# Reshaping an antibody against a 4Fe-4S ferredoxin-type protein

A lone phenylalanine, set in a loop between a proline and a glycine, is the only aromatic residue at this site on a 4Fe-4S ferredoxin-type domain-containing protein from unclassified Anaerolineae.

Target sequence: MVVLKGMSAMIQNSKTQIQAVPWVNVALCQACDKCLARSICRSKALVQLDREEPPFVDGSRCYGCDLCIPACPFGAIGLNQ

Starting antibody Fv: VH: EVQLVESGGGLVQPGGSLRLSCAASEFTYYNPIMSWVRQAPGKGLEWVSVIFSGDYTYYADSVKGRFTISRDNSKNTLYLQMNSLRAEDTGVYYCARIETIDSFYWGQGTLVTVSS VL: DIQMTQSPSSLSASVGDRVTITCQASQDIYGLFNWYQQKPGKAPKLLIFDIDNLQTGVPSRFSASGSGTDFTFTISSLQPEDIATYYCHQFDGYVQTFGQGTRLEIK

This is the structural model for those sequences.
Amino acid sequence: MVVLKGMSAMIQNSKTQIQAVPWVNVALCQACDKCLARSICRSKALVQLDREEPPFVDGSRCYGCDLCIPACPFGAIGLNQ
Amino acid sequence: EVQLVESGGGLVQPGGSLRLSCAASEFTYYNPIMSWVRQAPGKGLEWVSVIFSGDYTYYADSVKGRFTISRDNSKNTLYLQMNSLRAEDTGVYYCARIETIDSFYWGQGTLVTVSS
Amino acid sequence: DIQMTQSPSSLSASVGDRVTITCQASQDIYGLFNWYQQKPGKAPKLLIFDIDNLQTGVPSRFSASGSGTDFTFTISSLQPEDIATYYCHQFDGYVQTFGQGTRLEIK
């Protein structure tokens, strides 16, 4: 895997396309109280509205750095769907 | 509580190889972030390598190309393969496990001595 | 890479004293920033996580603060069992960096 300063290869799209944002697979998510992926999200795009609820990605805040994807030990965060 | 036990340290000559192991006390169905951190005698802590839940790996510049981090899920064990060892690689090697922002577990370390 | 400059490198203080340790990063820290305690012959122990959150079981005399590049760790009333080396630590993206450590002794 080649990552330029925490950016994914998917960020190499042309300027006419919007980078896909991560999403949370609620079936895999454990709704951790002290979620590591949320803590490393620099733009605060990974939002948890209530305790014991899975977070979701607020696309208006997300810059597509993808640091959250490998940070979830349960594999609950991904790009495709 | 998770306990981590490192092993495989010892005395090795420069240019030699050594494989460290870190066994976790409990099986997990998921893959937490695992790291190796080393400490030269009388010196501070130095990060060596990390493996993420998707098995993405990253290395400190000082060890790139010489060290390989890996894990075997069937054995609940983390490894560090160290090749082309140098005297400056001498130190105590700790494994660390990160699950959440406050769930950091450390082993007690294994000593690696690289000397002629 | 981010460099972490920790001050002072060593410190001698009396029981009951207020102790302050600082850590300065070479660039803004956006990821995790932690403080560790390490006693001789032992593995590091997490005291404070994510800038200013006290780990379970850590006495309230320990505290920390900071943002951007400047971080501070404080022991409000030093106790004999606080003899240790203290490290700041950042984990931003894929790379981790420790400060060089502050060795704390009792006079």

Antibody residues carry H: or L: for the heavy or light chain, and target residues have no prefix. Numbering is sequential along each chain. Every structure and outcome here is computed, and nothing is measured. Each variant is compared with the parent sequence, the best design up to that point.

## H:S53->I and H:I101->Y

Together, H:S53->I in CDR-H2 and H:I101->Y in CDR-H3 are inferior by the score. Both add bulk, but neither the starting antibody nor this variant docks reliably, so contacts cannot explain the result.

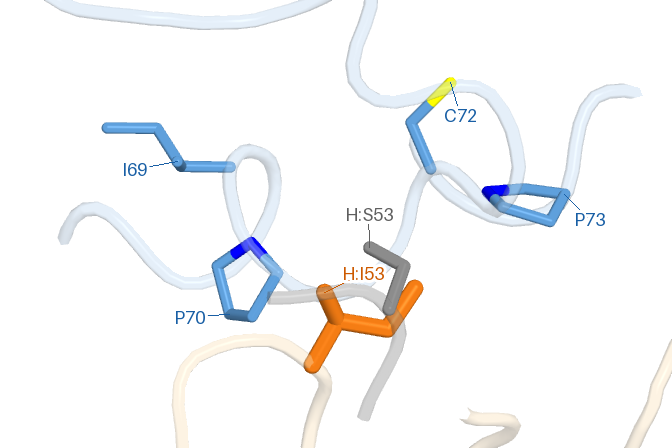
H:S53->I near I69, P70, C72 and P73, with the old side chain gray, the new one orange and target residues blue. The close-ups each come from a single predicted structure, whose polar contacts are dashed; the text goes by what most predictions agree on, which may be fewer bonds.

## H:S53->Y and L:L32->F

Pairing H:S53->Y with L:L32->F in CDR-L1 leaves the score about level. A credible pose does appear: H:Y53 lies against P70 and G75, with a backbone hydrogen bond to P70, while L:F32 meets L36 and S39. Neither replacement is kept.

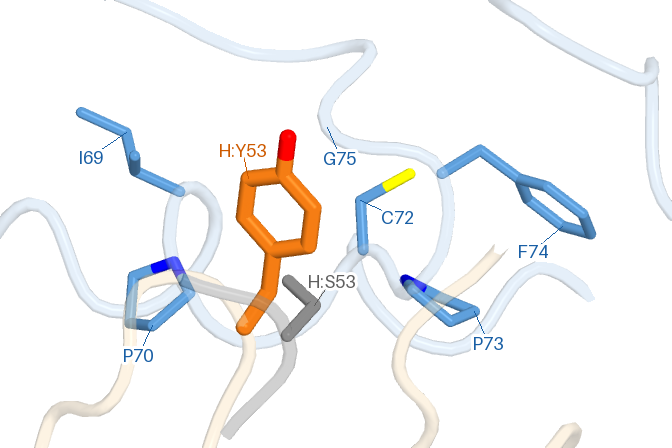
H:S53->Y beside P70, P73, F74 and G75.

## H:Y30->N and H:Y58->F

The variant with H:Y30->N in CDR-H1 and H:Y58->F in CDR-H2 is inferior by the score. One position loses a ring and the other a hydroxyl, but no dependable pose shows which matters.

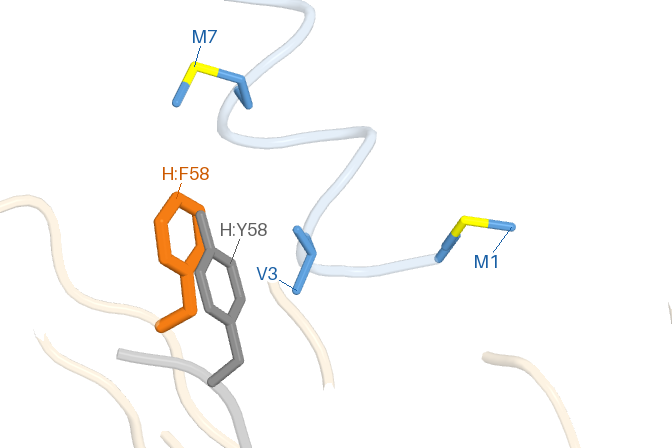
H:Y58->F with target residues M1, V3 and M7.

## L:Y30->W and L:G93->R

Combining L:Y30->W in CDR-L1 with L:G93->R in CDR-L3 also scores as inferior. With a larger ring and a new positive charge, the antibody's placement remains uncertain, and the starting sequence stays the parent.

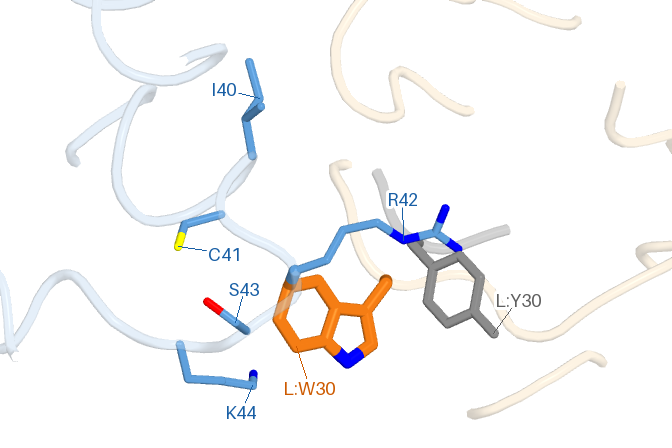
L:Y30->W near the target stretch from I40 to K44.

## H:I101->Q and L:Y94->S

With H:I101->Q and, in CDR-L3, L:Y94->S, the variant is superior by the score and becomes the parent sequence. H:Q101 rests against K34, C35 and S39, pairs its backbone with that of K34, and hydrogen-bonds to the C35 backbone. L:S94 only grazes L67. An amide plausibly suits this exposed loop backbone, although removing the light-chain ring may also help.

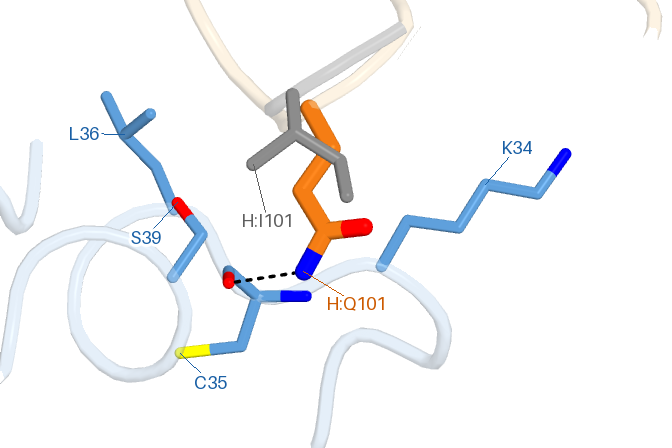
H:I101->Q beside K34, C35, L36 and S39.

## H:F52->M

On its own, H:F52->M in CDR-H2 proves superior by the score and is carried forward. Methionine covers P70 and A71, as phenylalanine does. The difference appears next door, where H:S53 gains contact with P70 and hydrogen bonds to the P70 and C72 backbones. A flexible side chain probably lets the loop settle closer than a rigid ring allows.

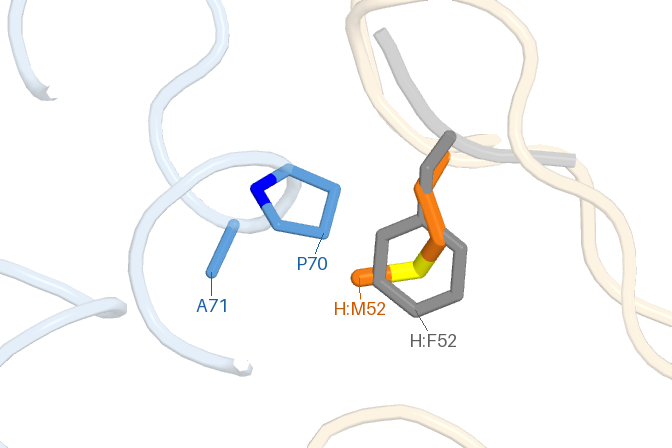
H:F52->M beside P70 and A71.

## H:M52->Y and H:Q101->I

H:M52->Y with the reversion H:Q101->I is inferior by the score. Tyrosine still reaches P70 and A71, but H:S53 no longer nestles against P70. Isoleucine keeps the backbone bond to K34 and touches L36, yet loses the hydrogen bond to C35. Either loss could contribute.

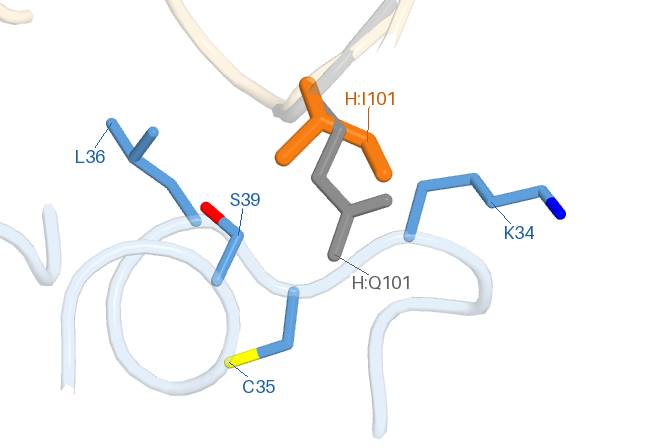
H:Q101->I beside K34, C35, L36 and S39.

## H:Y30->R and L:G31->L

By the score, H:Y30->R plus L:G31->L in CDR-L1 is far inferior. In the parent sequence, H:Y30 lies against P73 and F74, while L:G31 just brushes S39 and I40. The variant has no reliable pose. Arginine may suit the nonpolar patch poorly, or leucine may crowd the helix.

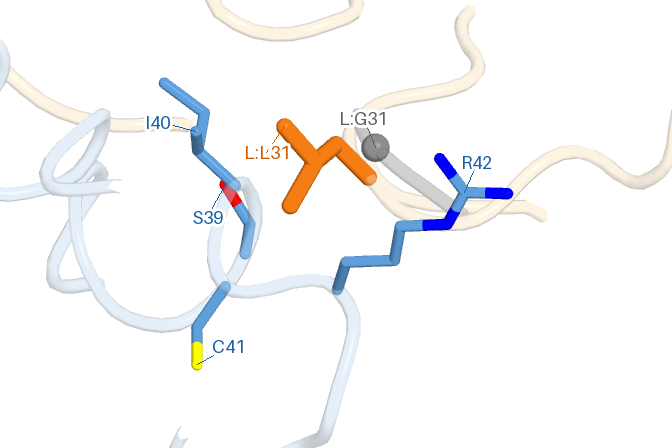
L:G31->L near S39, I40 and R42, with the variant laid onto the parent's pose.

## H:N31->Y

The single replacement H:N31->Y in CDR-H1 scores about the same as the parent sequence and is not adopted. Both residues form a backbone-to-backbone hydrogen bond with P73. That bond needs no particular side chain, which likely explains the tolerance.

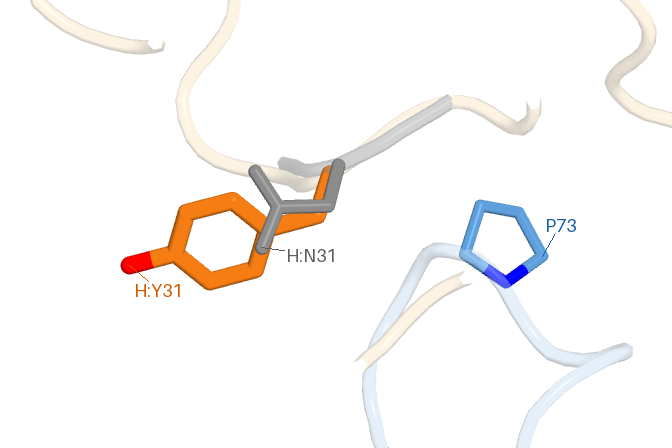
H:N31->Y beside P73.

## H:Y30->D and L:L32->I

Introducing H:Y30->D and L:L32->I gives an inferior score. Aspartate loses F74 and scarcely reaches P73, although H:Y29 now leans on that proline. At L:32, contact shifts from S39 to L36 and I40. Lost aromatic cover is a reasonable explanation, but the two effects are not separated.

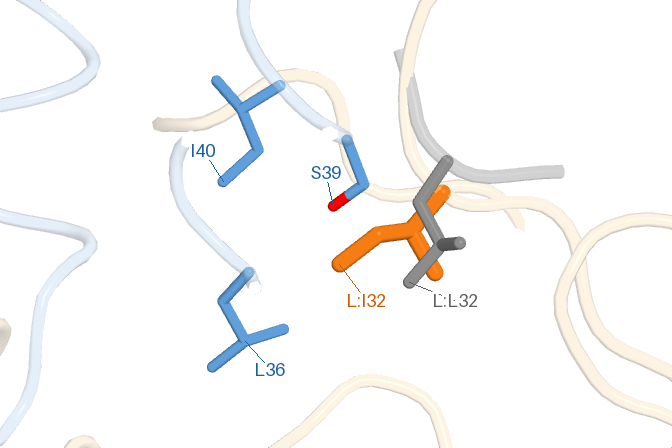
L:L32->I beside L36, S39 and I40.

## L:D92->N

L:D92->N alone, in CDR-L3, is far inferior by the score. The aspartate only skims I40 and L67, yet with its neutral counterpart the antibody cannot be placed with confidence. Target contacts do not explain this; the carboxylate might help hold the antibody's own loops in shape.

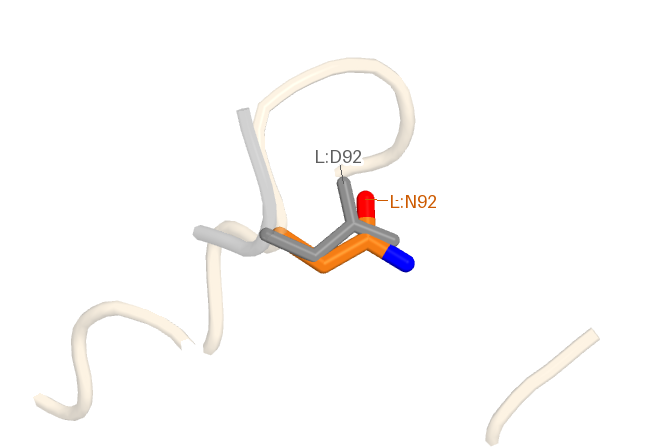
L:D92->N, with no target residue close enough to draw.

## H:N31->Y and H:M52->Y

The combination of H:N31->Y and H:M52->Y is inferior by the score. H:Y31 preserves the bond to P73, but H:Y52 loses A71, and H:S53 loses its bond to C72. Since H:N31->Y alone is neutral in this parent sequence, the ring at H:52 is the likely cause.

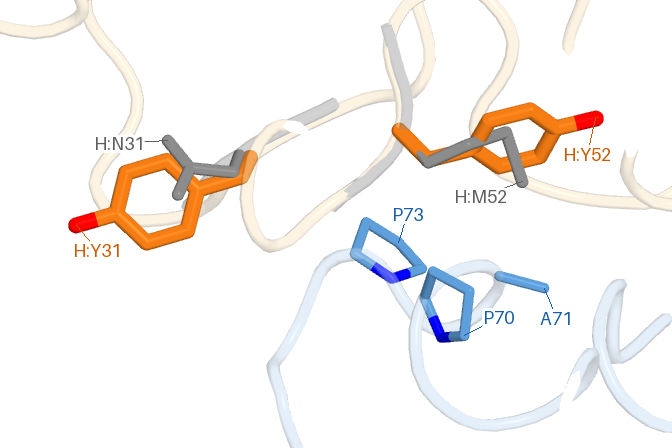
H:M52->Y and H:N31->Y with P70, A71 and P73.

## H:S53->Y and H:D102->Q

H:S53->Y joined by H:D102->Q in CDR-H3 is superior by the score, and both enter the parent sequence. H:Y53 gives up the C72 bond but keeps the backbone bond to P70, extending its reach from P70 and P73 to F74 and G75.

H:Q102 trades a salt bridge with K34 for hydrogen bonds to S39 and the K34 and C35 backbones, and adds contact with L36. Its neighbors adjust: H:T100 moves from K34 to F74, and H:Q101 exchanges its earlier K34 contacts for hydrogen bonds to the D33 and K34 backbones. The broader packing, the richer polar network or both may account for the gain.

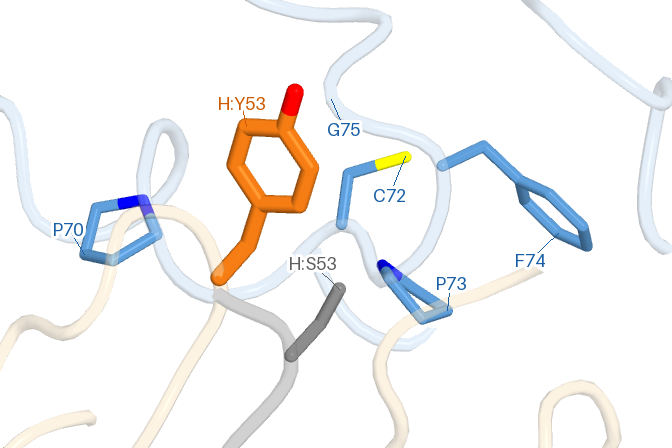
H:S53->Y beside P70, C72, P73, F74 and G75.

## H:Y56->D and L:D50->Y

A variant carrying H:Y56->D in CDR-H2 and L:D50->Y in CDR-L2 is far inferior by the score. It removes a ring that rests on P70 and puts a bulky one where aspartate hydrogen-bonds to S39. No trustworthy pose remains, and either replacement could be responsible.

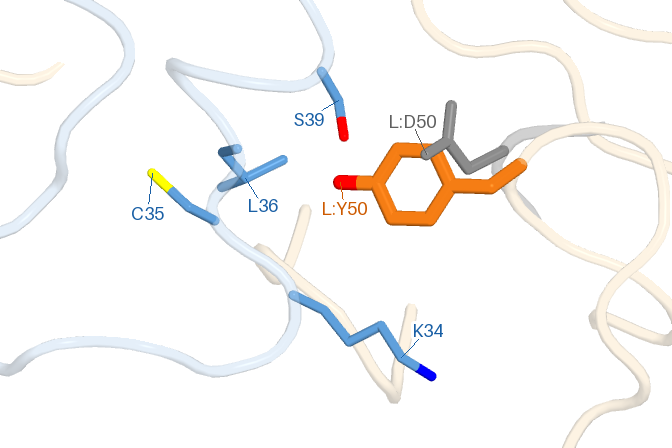
L:D50->Y near K34, C35, L36 and S39, with the variant laid onto the parent's pose.

## H:Y56->E and L:F49->L

H:Y56->E with the framework replacement L:F49->L likewise scores as far inferior. The rings that meet P70 and K34 are both gone, and docking becomes uncertain. An acid may be a poor partner for P70, though neither acidic replacement at H:56 is tested alone.

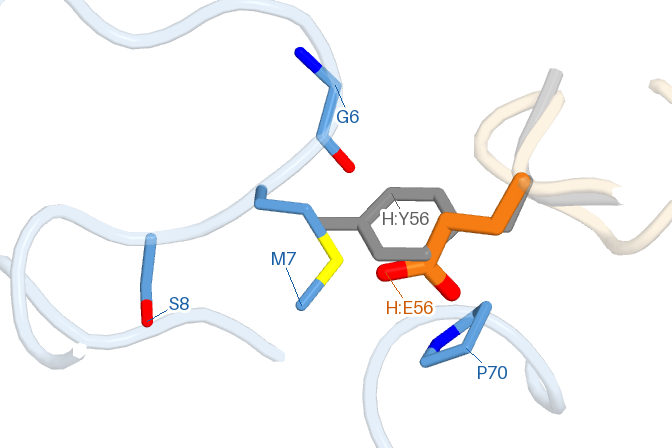
H:Y56->E near G6, M7, S8 and P70, with the variant laid onto the parent's pose.

## H:M52->Y and L:G93->V

When H:M52->Y accompanies L:G93->V, the result is far inferior by the score. Valine presses on I40 and L67, which glycine hardly reaches, and H:I33, H:T100 and H:Q101 gain contacts. However, H:Y52 loses A71, H:I98 loses L36, and H:Y53 loses both its packing and its backbone bond with P70. The new contacts seem to come with a shift that unseats CDR-H2.

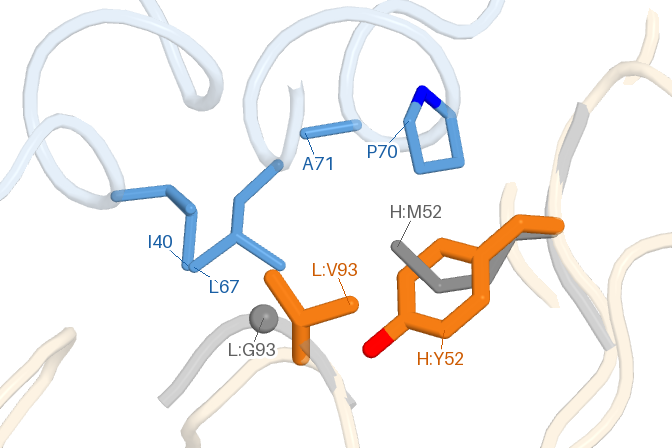
L:G93->V and H:M52->Y with I40, L67, P70 and A71.

## The resulting antibody

The best design carries H:F52->M, H:S53->Y, H:I101->Q, H:D102->Q and L:Y94->S. It is far superior to the start by the score, and its interface is predicted with moderate confidence.

Final sequence: VH: EVQLVESGGGLVQPGGSLRLSCAASEFTYYNPIMSWVRQAPGKGLEWVSVIMYGDYTYYADSVKGRFTISRDNSKNTLYLQMNSLRAEDTGVYYCARIETQQSFYWGQGTLVTVSS VL: DIQMTQSPSSLSASVGDRVTITCQASQDIYGLFNWYQQKPGKAPKLLIFDIDNLQTGVPSRFSASGSGTDFTFTISSLQPEDIATYYCHQFDGSVQTFGQGTRLEIK

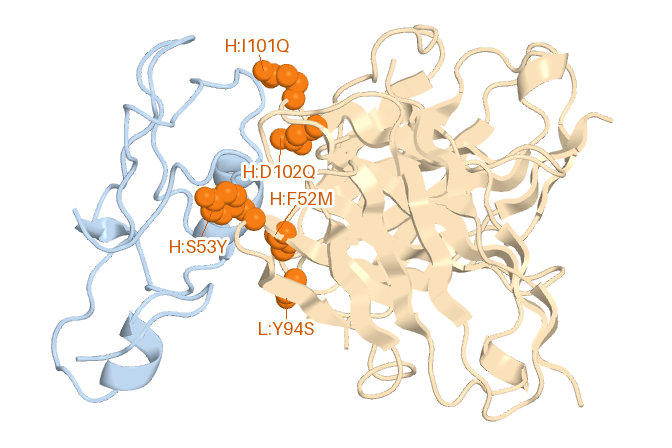
The final complex, with the target pale blue, the antibody pale orange and side chains that differ from the start as orange spheres.

## What this target wants from a binder

Along the stretch from P70 to G75, the predictions favor nonpolar cover combined with backbone hydrogen bonds. Tyrosines at H:30, H:53 and H:56 supply rings, while the H:31 and H:53 backbones bond to P73 and P70. The clearest side-chain preference here is flexible methionine at H:52: it outscores phenylalanine directly, and every variant with tyrosine there is inferior.

From C32 to S39, the favored design offers hydrogen-bonding partners, namely glutamines at H:101 and H:102 and aspartate at L:50, with L:F49 lying against K34.

The predictions also favor keeping L:D92, despite its slight contact with the target. They argue against charged residues at H:30, acids at H:56, and bulk in place of L:G31 or L:G93, although those cautions rest on paired replacements and are less certain.